The target was a type II toxin-antitoxin system toxin of the RelE/ParE family, from Bacteroidota, and the sequence used may represent one domain of the protein. The binding site was a mostly helical surface edged by a short stretch of strand, and the binder was a 115-residue nanobody.

Target sequence: MELKFTQYAIAHLVETVELTFSGATMKKREEVMDRVLEATRRLLEWPNAGQVETWMEGREHIYRRLVVGNFKVIYRVDGETIYITDIFDARQNPGRMKG

Starting nanobody: QVQLQESGGGLVQAGGSLRLSCAASGSISSESAITWYRQAPGKQREWVATMLYNGRKFYASSVEGRFTLSRDNAKNTVYLQMNSLKPEDTAVYYCNLYSGGRQYWGQGTQVTVSS

Predicted starting complex, target first:
Amino acid sequence: MELKFTQYAIAHLVETVELTFSGATMKKREEVMDRVLEATRRLLEWPNAGQVETWMEGREHIYRRLVVGNFKVIYRVDGETIYITDIFDARQNPGRMKG
Amino acid sequence: QVQLQESGGGLVQAGGSLRLSCAASGSISSESAITWYRQAPGKQREWVATMLYNGRKFYASSVEGRFTLSRDNAKNTVYLQMNSLKPEDTAVYYCNLYSGGRQYWGQGTQVTVSS
Repeated sequence: MELKFTQYAIAHLVETVELTFSGATMKKREEVMDRVLEATRRLLEWPNAGQVETWMEGREHIYRRLVVGNFKVIYRVDGETIYITDIFDARQNPGRMKG
Repeated sequence: QVQLQESGGGLVQAGGSLRLSCAASGSISSESAITWYRQAPGKQREWVATMLYNGRKFYASSVEGRFTLSRDNAKNTVYLQMNSLKPEDTAVYYCNLYSGGRQYWGQGTQVTVSS
């Protein structure tokens, strides 16, 4: 199993951490980002750990979500590869998600 | 306002190496994300690699293991070390800085890999 991130997922993670932790130290922002990214590695062992993302039903692939604190991680499994397609704060508008 | 300048492109034979630089006119803070893209004639712009401000690096599958990101904050410069170059790597390479919710683009530097 391989874990791959889309450019959009990485960009959205950066944006979300900047917005949510704007008053925090750089070290705190790094810790939050590392927590989210480390949690995604568990999918290599448990690819179906995330719940099916129902608002994305009808797309070509089945998308799942993993929750890490206030963050949602949106992903799909395609053969031997896990694609992380979005990462965002769960309290933000779902319309910002990308599959 | 941040301005970016790419350099280090050129002509190289397949199997060779180049190091691209992306120099910023303003401070590259540790709160920035720096991304390299490339675009070959007649093709869509393609993501190459991203360095996050926590130092974590991500690479497109086509370049993983051959390309390496690094940063020199004292020089406000990010580097893309490109090894084992292939003709398919021929493109204009652009750096992009994401900071404070905004994107800043360089003008690009040409890389040509001959067979």

All structures and effects described here came from computational prediction, and none was confirmed by experiment. Residues are numbered sequentially along each chain, without an antibody numbering scheme.

In the starting model, the nanobody's CDR2 lay against target residues Phe5, Ile10, Met33 and Leu37, close to the acidic Glu30 and Asp34. CDR3 met the target around Val14, Glu15 and Glu18, the framework touched its Gln7, and Glu31 of CDR1 formed a salt bridge with its Arg29. Each round changed one nanobody residue in the current lead, initially the starting design.

Round 1 introduced R56I in CDR2, and the variant was predicted to bind more weakly. Arg56 had rested on the target's Leu37, with its positive charge close to the target's Arg41. Isoleucine removed that like-charge pairing, but the variant could not be placed reliably on the target. Relieving the repulsion with a short, branched side chain was evidently not enough.

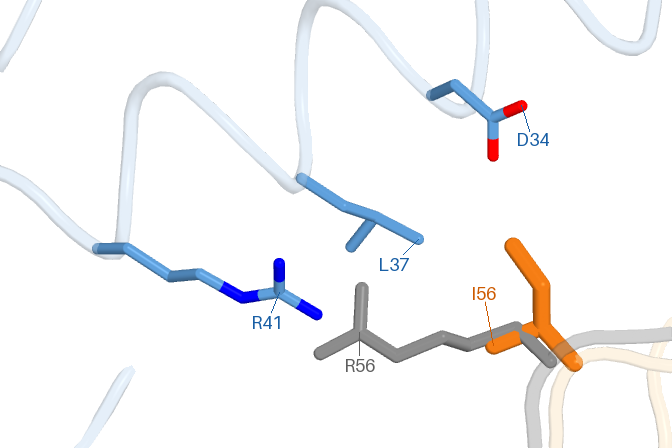
R56I laid onto the earlier pose near target Asp34, Leu37 and Arg41, with the old side chain in gray, the new one in orange and target residues in blue. Dashes in these pictures mark polar contacts in a single prediction; the discussion ignores those that don't recur across predictions.

In round 2, R56W greatly increased predicted affinity. Trp56 kept the contact with the target's Leu37, extended across Glu38 and Arg41, and formed a hydrogen bond with Asp34, although the nanobody's Thr50 lost its packing against target Ile10. An indole offers a broad, uncharged face and an NH donor, which probably suited this mixture of hydrophobic and charged neighbors. The variant became the current lead.

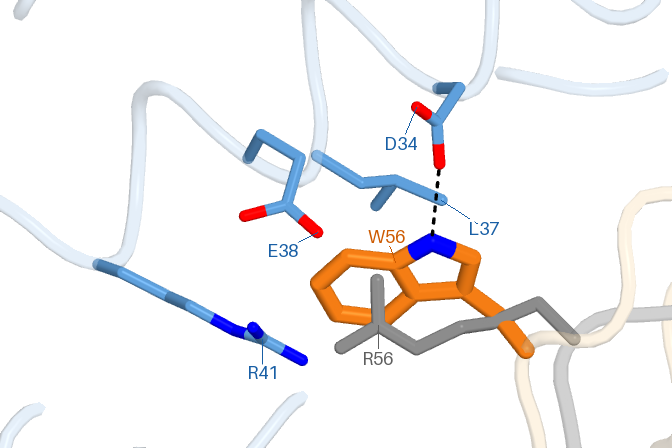
R56W with target Asp34, Leu37, Glu38 and Arg41.

Round 3 tested W56F, which was predicted to bind far more weakly. No dependable pose emerged. Phenylalanine is aromatic but smaller than tryptophan and cannot donate a hydrogen bond to the target's Asp34. Either difference could have mattered, so aromatic character alone seemed insufficient.

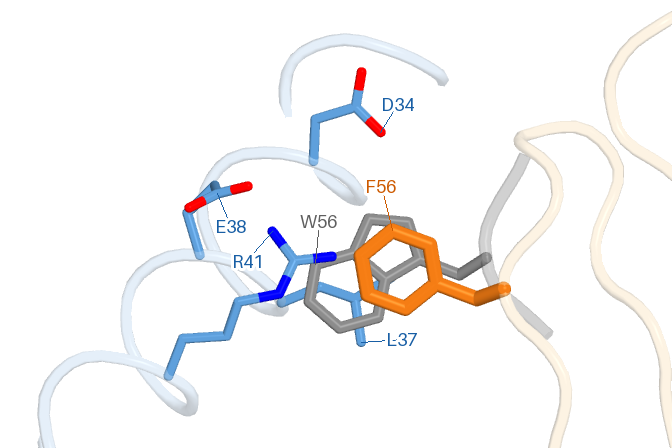
W56F with target Asp34, Leu37, Glu38 and Arg41.

F58V, in round 4, was predicted to destabilize the complex severely. Phe58 of CDR2 had spanned the target's Phe5, Ile10 and Leu37, whereas valine reached only the first two. The pose shifted, and the hydrogen bonds from nanobody Tyr37 to target Gln7 and from Trp56 to target Asp34 disappeared. At target Ile10, the nanobody's Thr50 regained contact while its Leu52 lost it.

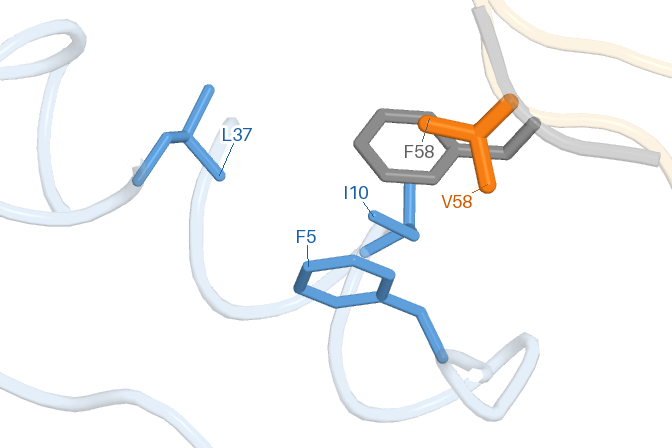
F58V with target Phe5, Ile10 and Leu37.

Round 5 made the substitution F58L and gave a much poorer predicted binder. Although larger than valine, leucine also touched the target's Phe5 and Ile10 without reaching Leu37. Thr50 again replaced Leu52 against target Ile10, and Trp56 again lost its hydrogen bond. The phenyl ring may therefore have both filled the hydrophobic patch and held the neighboring CDR2 residues in position.

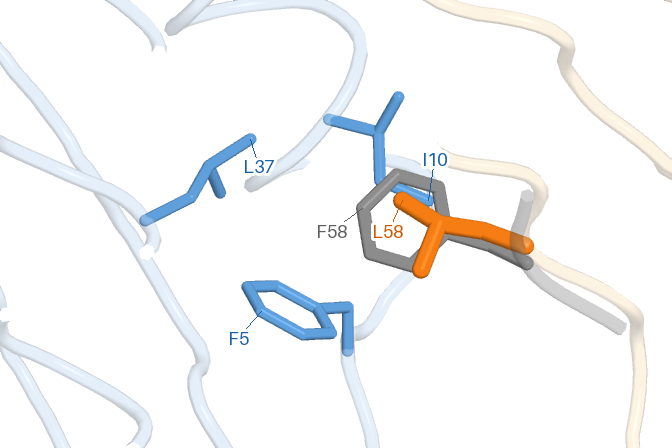
F58L with target Phe5, Ile10 and Leu37.

With F58E in round 6, predicted affinity fell sharply. The model found no convincing placement for this variant. A carboxylate among the target's Phe5, Ile10 and Leu37 would give up water without gaining a polar partner, a likely cost on top of losing the ring. Phe58 stayed.

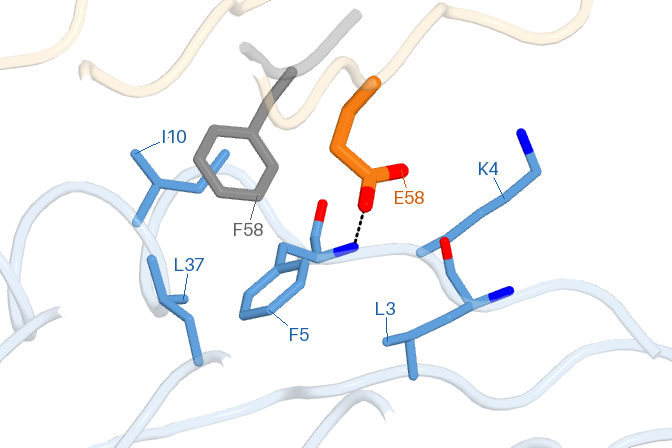
F58E with target Leu3, Lys4, Phe5, Ile10 and Leu37.

Round 7 brought N54V in CDR2, which left predicted binding essentially unchanged. Valine lay against the target's Glu30 and Met33 just as asparagine had, although nanobody Leu52 lost contact with target Ile10. The amide appeared dispensable in this lead, but replacing it offered no advantage, and Asn54 was kept.

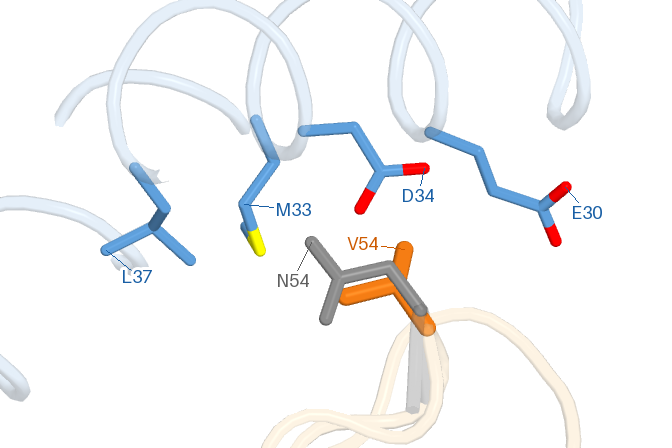
N54V with target Glu30, Met33, Asp34 and Leu37.

In round 8, L52E was expected to hurt binding badly. Leu52 of CDR2 had leaned on the target's Ile10, and the glutamate variant had no trustworthy pose. With target Val14, Met33 and Leu37 also nearby, these surroundings were probably too hydrophobic for a polar, charged side chain.

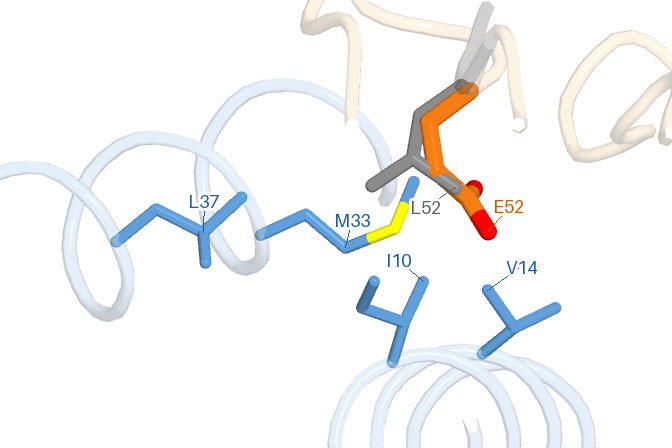
L52E laid onto the earlier pose near target Ile10, Val14, Met33 and Leu37.

The round 9 substitution, W56K, sharply decreased predicted affinity. The variant could not be positioned with confidence. Lysine might in principle pair with the target's Asp34 or Glu38, but it lacks the broad surface of the indole and would return a positive charge to the vicinity of Arg41. Trp56 remained in the current lead.

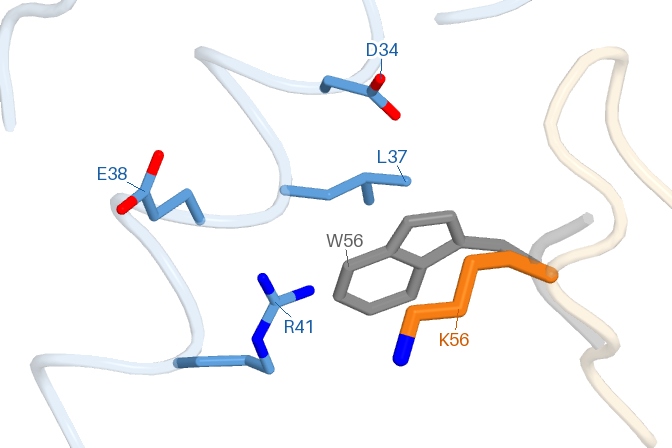
W56K with target Asp34, Leu37, Glu38 and Arg41.

Round 10 placed G101I in CDR3, and the result was a poorer predicted binder. Isoleucine gained a contact with the target's Leu19, and nanobody Thr50 regained target Ile10. However, the backbone hydrogen bonds from both positions 100 and 101 to the target's Glu18 were lost. Glycine permits backbone shapes that a branched residue resists, so the added bulk may have pulled the loop away from that carboxylate.

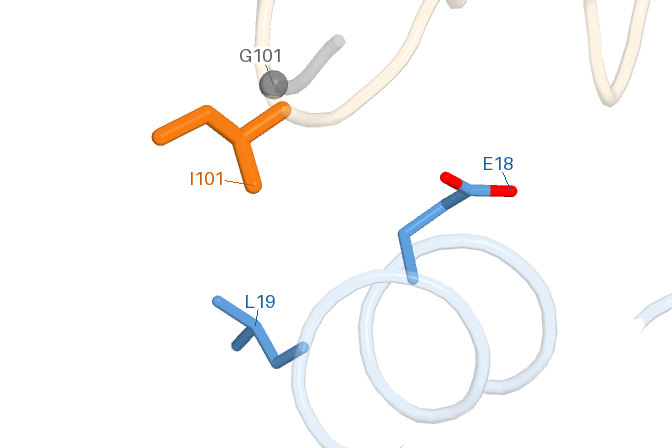
G101I with target Glu18 and Leu19.

N54D, in round 11, was predicted to bind much more weakly. Asn54 had lain on the target's Glu30 and Met33, and with aspartate the pose became uncertain. Aspartate has nearly the shape of asparagine, and neutral valine had been tolerated here. The likeliest cause was thus the new negative charge beside the target's Glu30 and Asp34.

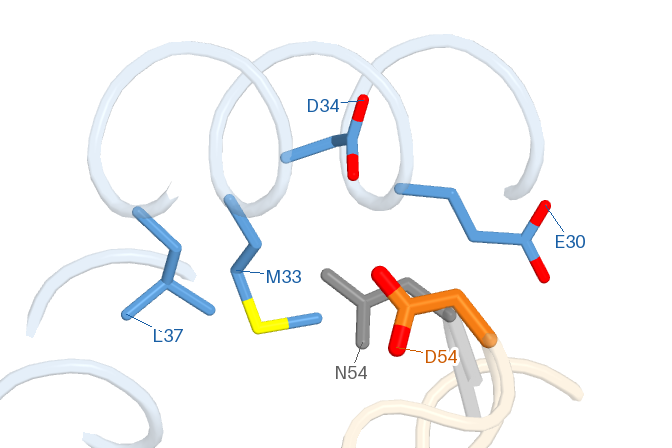
N54D laid onto the earlier pose near target Glu30, Met33, Asp34 and Leu37.

Round 12 tried G100T in CDR3, with no appreciable effect on predicted affinity. Threonine preserved the backbone hydrogen bond to the target's Glu18 and added no new contact. Position 100 seemed to have room for a small side chain while its backbone did the work. The substitution was not carried forward.

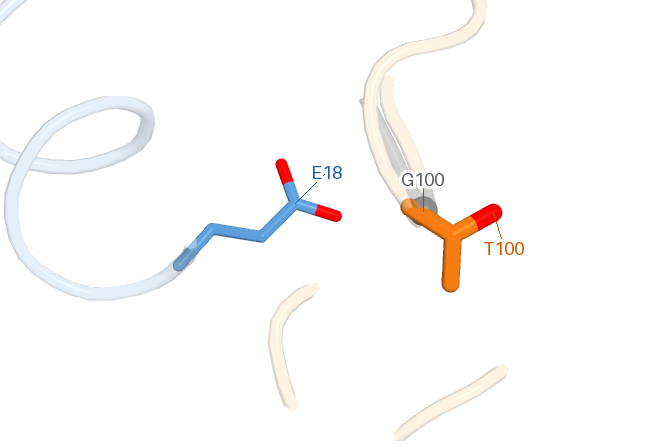
G100T with target Glu18.

In round 13, E31F in CDR1 was predicted to stabilize the complex. Despite its salt bridge in the starting model, Glu31 had no consistent target contact in the current lead, and phenylalanine only grazed the target's Met26. So faint a contact did not readily explain the gain, though removing a negative charge facing a largely acidic site may have contributed. The variant became the current lead, now carrying E31F/R56W.

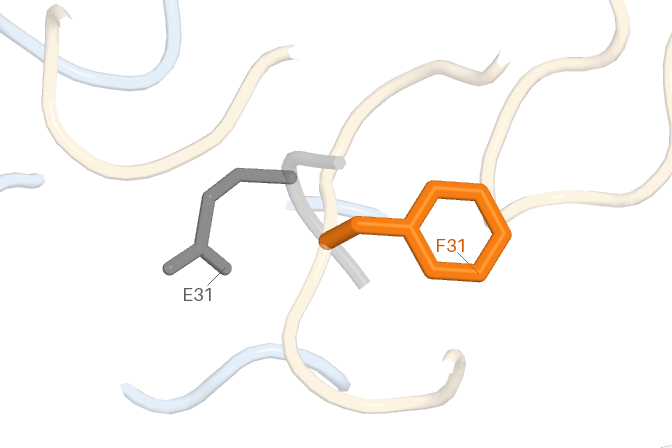
E31F with the old binder laid onto the new pose and no target residue close enough to be drawn.

Y98E, in round 14, decreased predicted affinity. Tyr98 of CDR3 had covered the target's Val14, Glu15 and Glu18, while glutamate merely brushed Val14. The nanobody's Asn54 also lost contact with target Met33. The substitution traded a broad ring for a negative charge beside two target carboxylates, and both changes plausibly played a part.

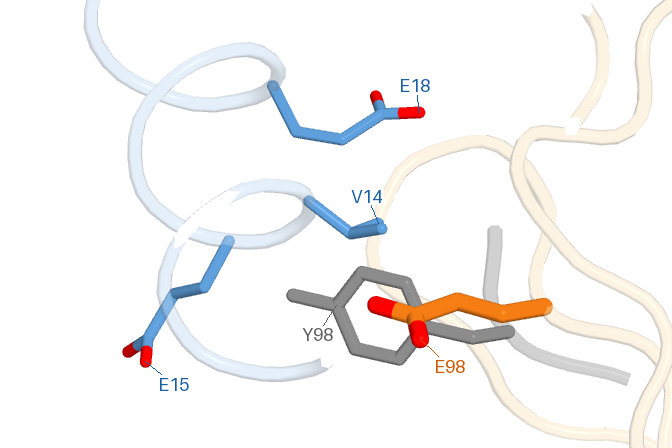
Y98E with target Val14, Glu15 and Glu18.

Round 15 introduced Y53S in CDR2, and the variant was predicted to bind more tightly. Tyr53 had rested against the target's Met26 and Glu30. Serine gave up Met26 but stayed against Glu30 and formed a hydrogen bond with it. That bond, from a small and well-placed residue, may have outweighed the losses, which also included the contact of Asn54 with target Met33 and the backbone bond from Gly101 to target Glu18. The current lead became E31F/Y53S/R56W.

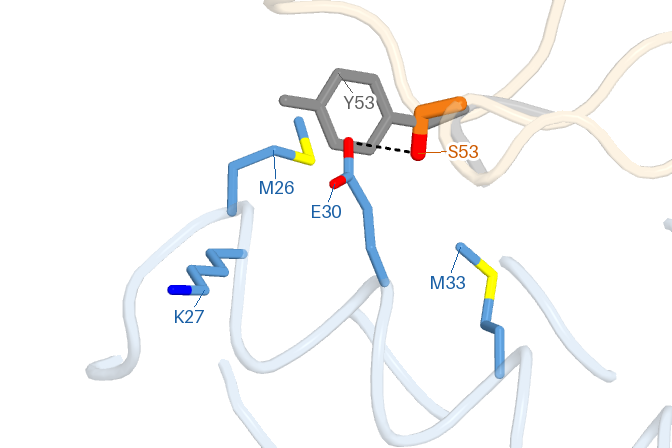
Y53S with target Met26, Lys27, Glu30 and Met33.

With S29D in round 16, predicted binding stayed about level. Serine and aspartate at this CDR1 position each made only glancing contact with the target's Met26. A new negative charge apparently mattered little at this point on the rim, and Ser29 was retained.

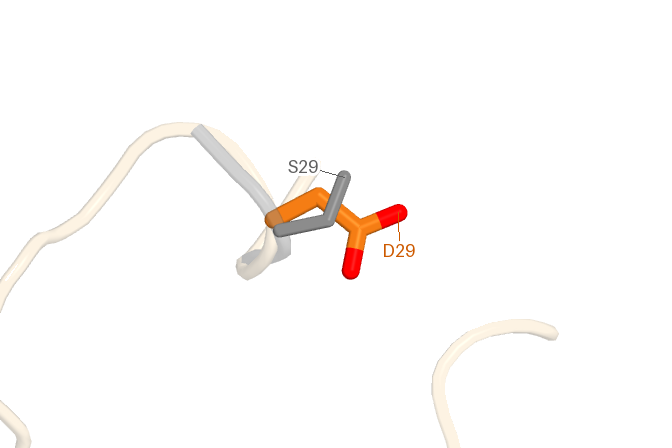
S29D, with no target residue close enough to be drawn.

In round 17, T50K in CDR2 was expected to hurt binding. Lysine pressed against the target's Ile10, which threonine had scarcely reached, and nanobody Leu52 and Asn54 picked up target Val14 and Met33, respectively. In exchange, the hydrogen bonds from Tyr37 to target Gln7 and from Ser53 to target Glu30 broke, and nanobody Trp47 left Ile10. The long, charged side chain probably disturbed the fit more than its extra packing could repay.

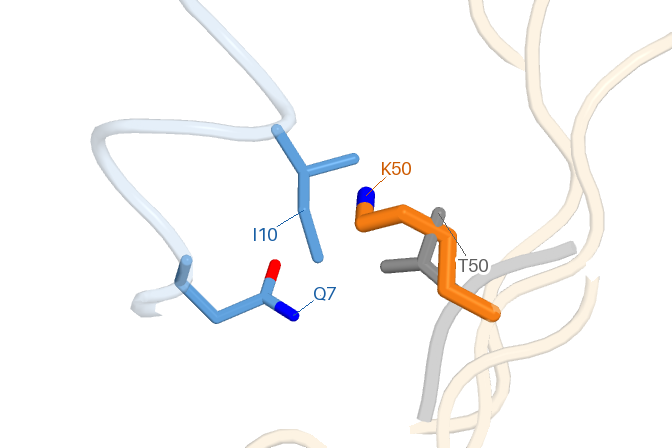
T50K with target Gln7 and Ile10.

Round 18 tested S99N in CDR3, which neither raised nor lowered predicted affinity noticeably. Serine had lightly touched the target's Glu18, and asparagine added an equally faint contact with Met26. Neither seemed to engage the target enough to matter, and the lead was unchanged.

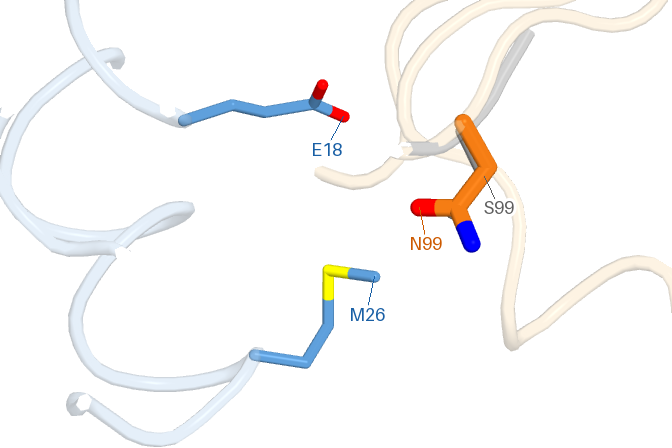
S99N with target Glu18 and Met26.

L52S, in round 19, produced a far poorer predicted binder. Leu52 had made only light contacts with the target's Ile10, Val14, Met33 and Leu37, yet without it no reliable pose was found. Together with the glutamate result, this suggested that leucine filled a hydrophobic space that polar residues could not, even though no single contact was close.

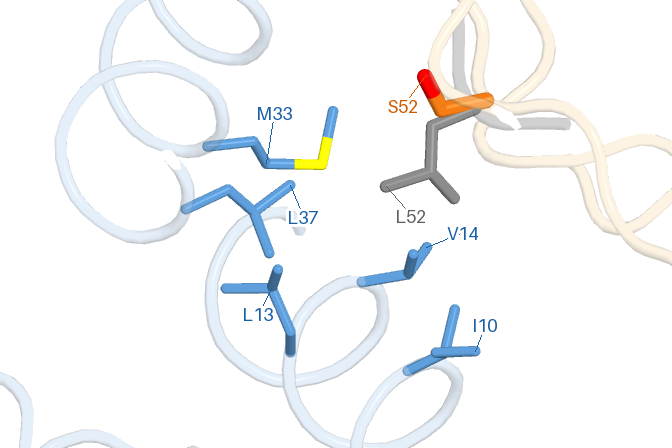
L52S laid onto the earlier pose near target Ile10, Leu13, Val14, Met33 and Leu37.

The best design overall was E31F/Y53S/R56W, which had a confidently modelled interface and was predicted to bind far more tightly than the starting nanobody.

Its sequence: QVQLQESGGGLVQAGGSLRLSCAASGSISSFSAITWYRQAPGKQREWVATMLSNGWKFYASSVEGRFTLSRDNAKNTVYLQMNSLKPEDTAVYYCNLYSGGRQYWGQGTQVTVSS

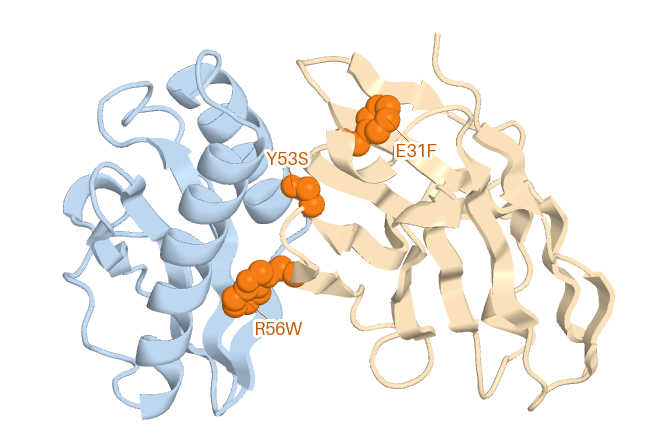
The whole final complex, with the target in pale blue, the nanobody in pale orange and the side chains that differ from the start as orange spheres.

For this target, the predictions favored an interface built around CDR2. Its core was tryptophan at nanobody position 56, lying across target Leu37, Glu38 and Arg41 and bonding to Asp34, together with phenylalanine at 58, spanning target Phe5, Ile10 and Leu37. A hydrophobic leucine at 52 supported them, while serine at 53 bonded to target Glu30 and position 54 accepted neutral asparagine or valine. In CDR3, the models favored tyrosine at 98 over target Val14, Glu15 and Glu18, with a loop able to offer its backbone to Glu18. At the rim, phenylalanine was preferred to glutamate at 31, for uncertain reasons. The final model also contained hydrogen bonds from nanobody Ser32 to target Glu18 and from Tyr37 to target Gln7, packing of Trp47 on target Gln7 and Ile10, and a salt bridge from Glu64 to target Lys4, none of them tested directly.

The predictions disfavored acidic residues at nanobody positions 52, 54, 58 and 98, smaller side chains at 52, 56 and 58, lysine at 50 or 56, and branched bulk at 101. The substitutions tried at 29, 99 and 100 were tolerated but brought no predicted gain.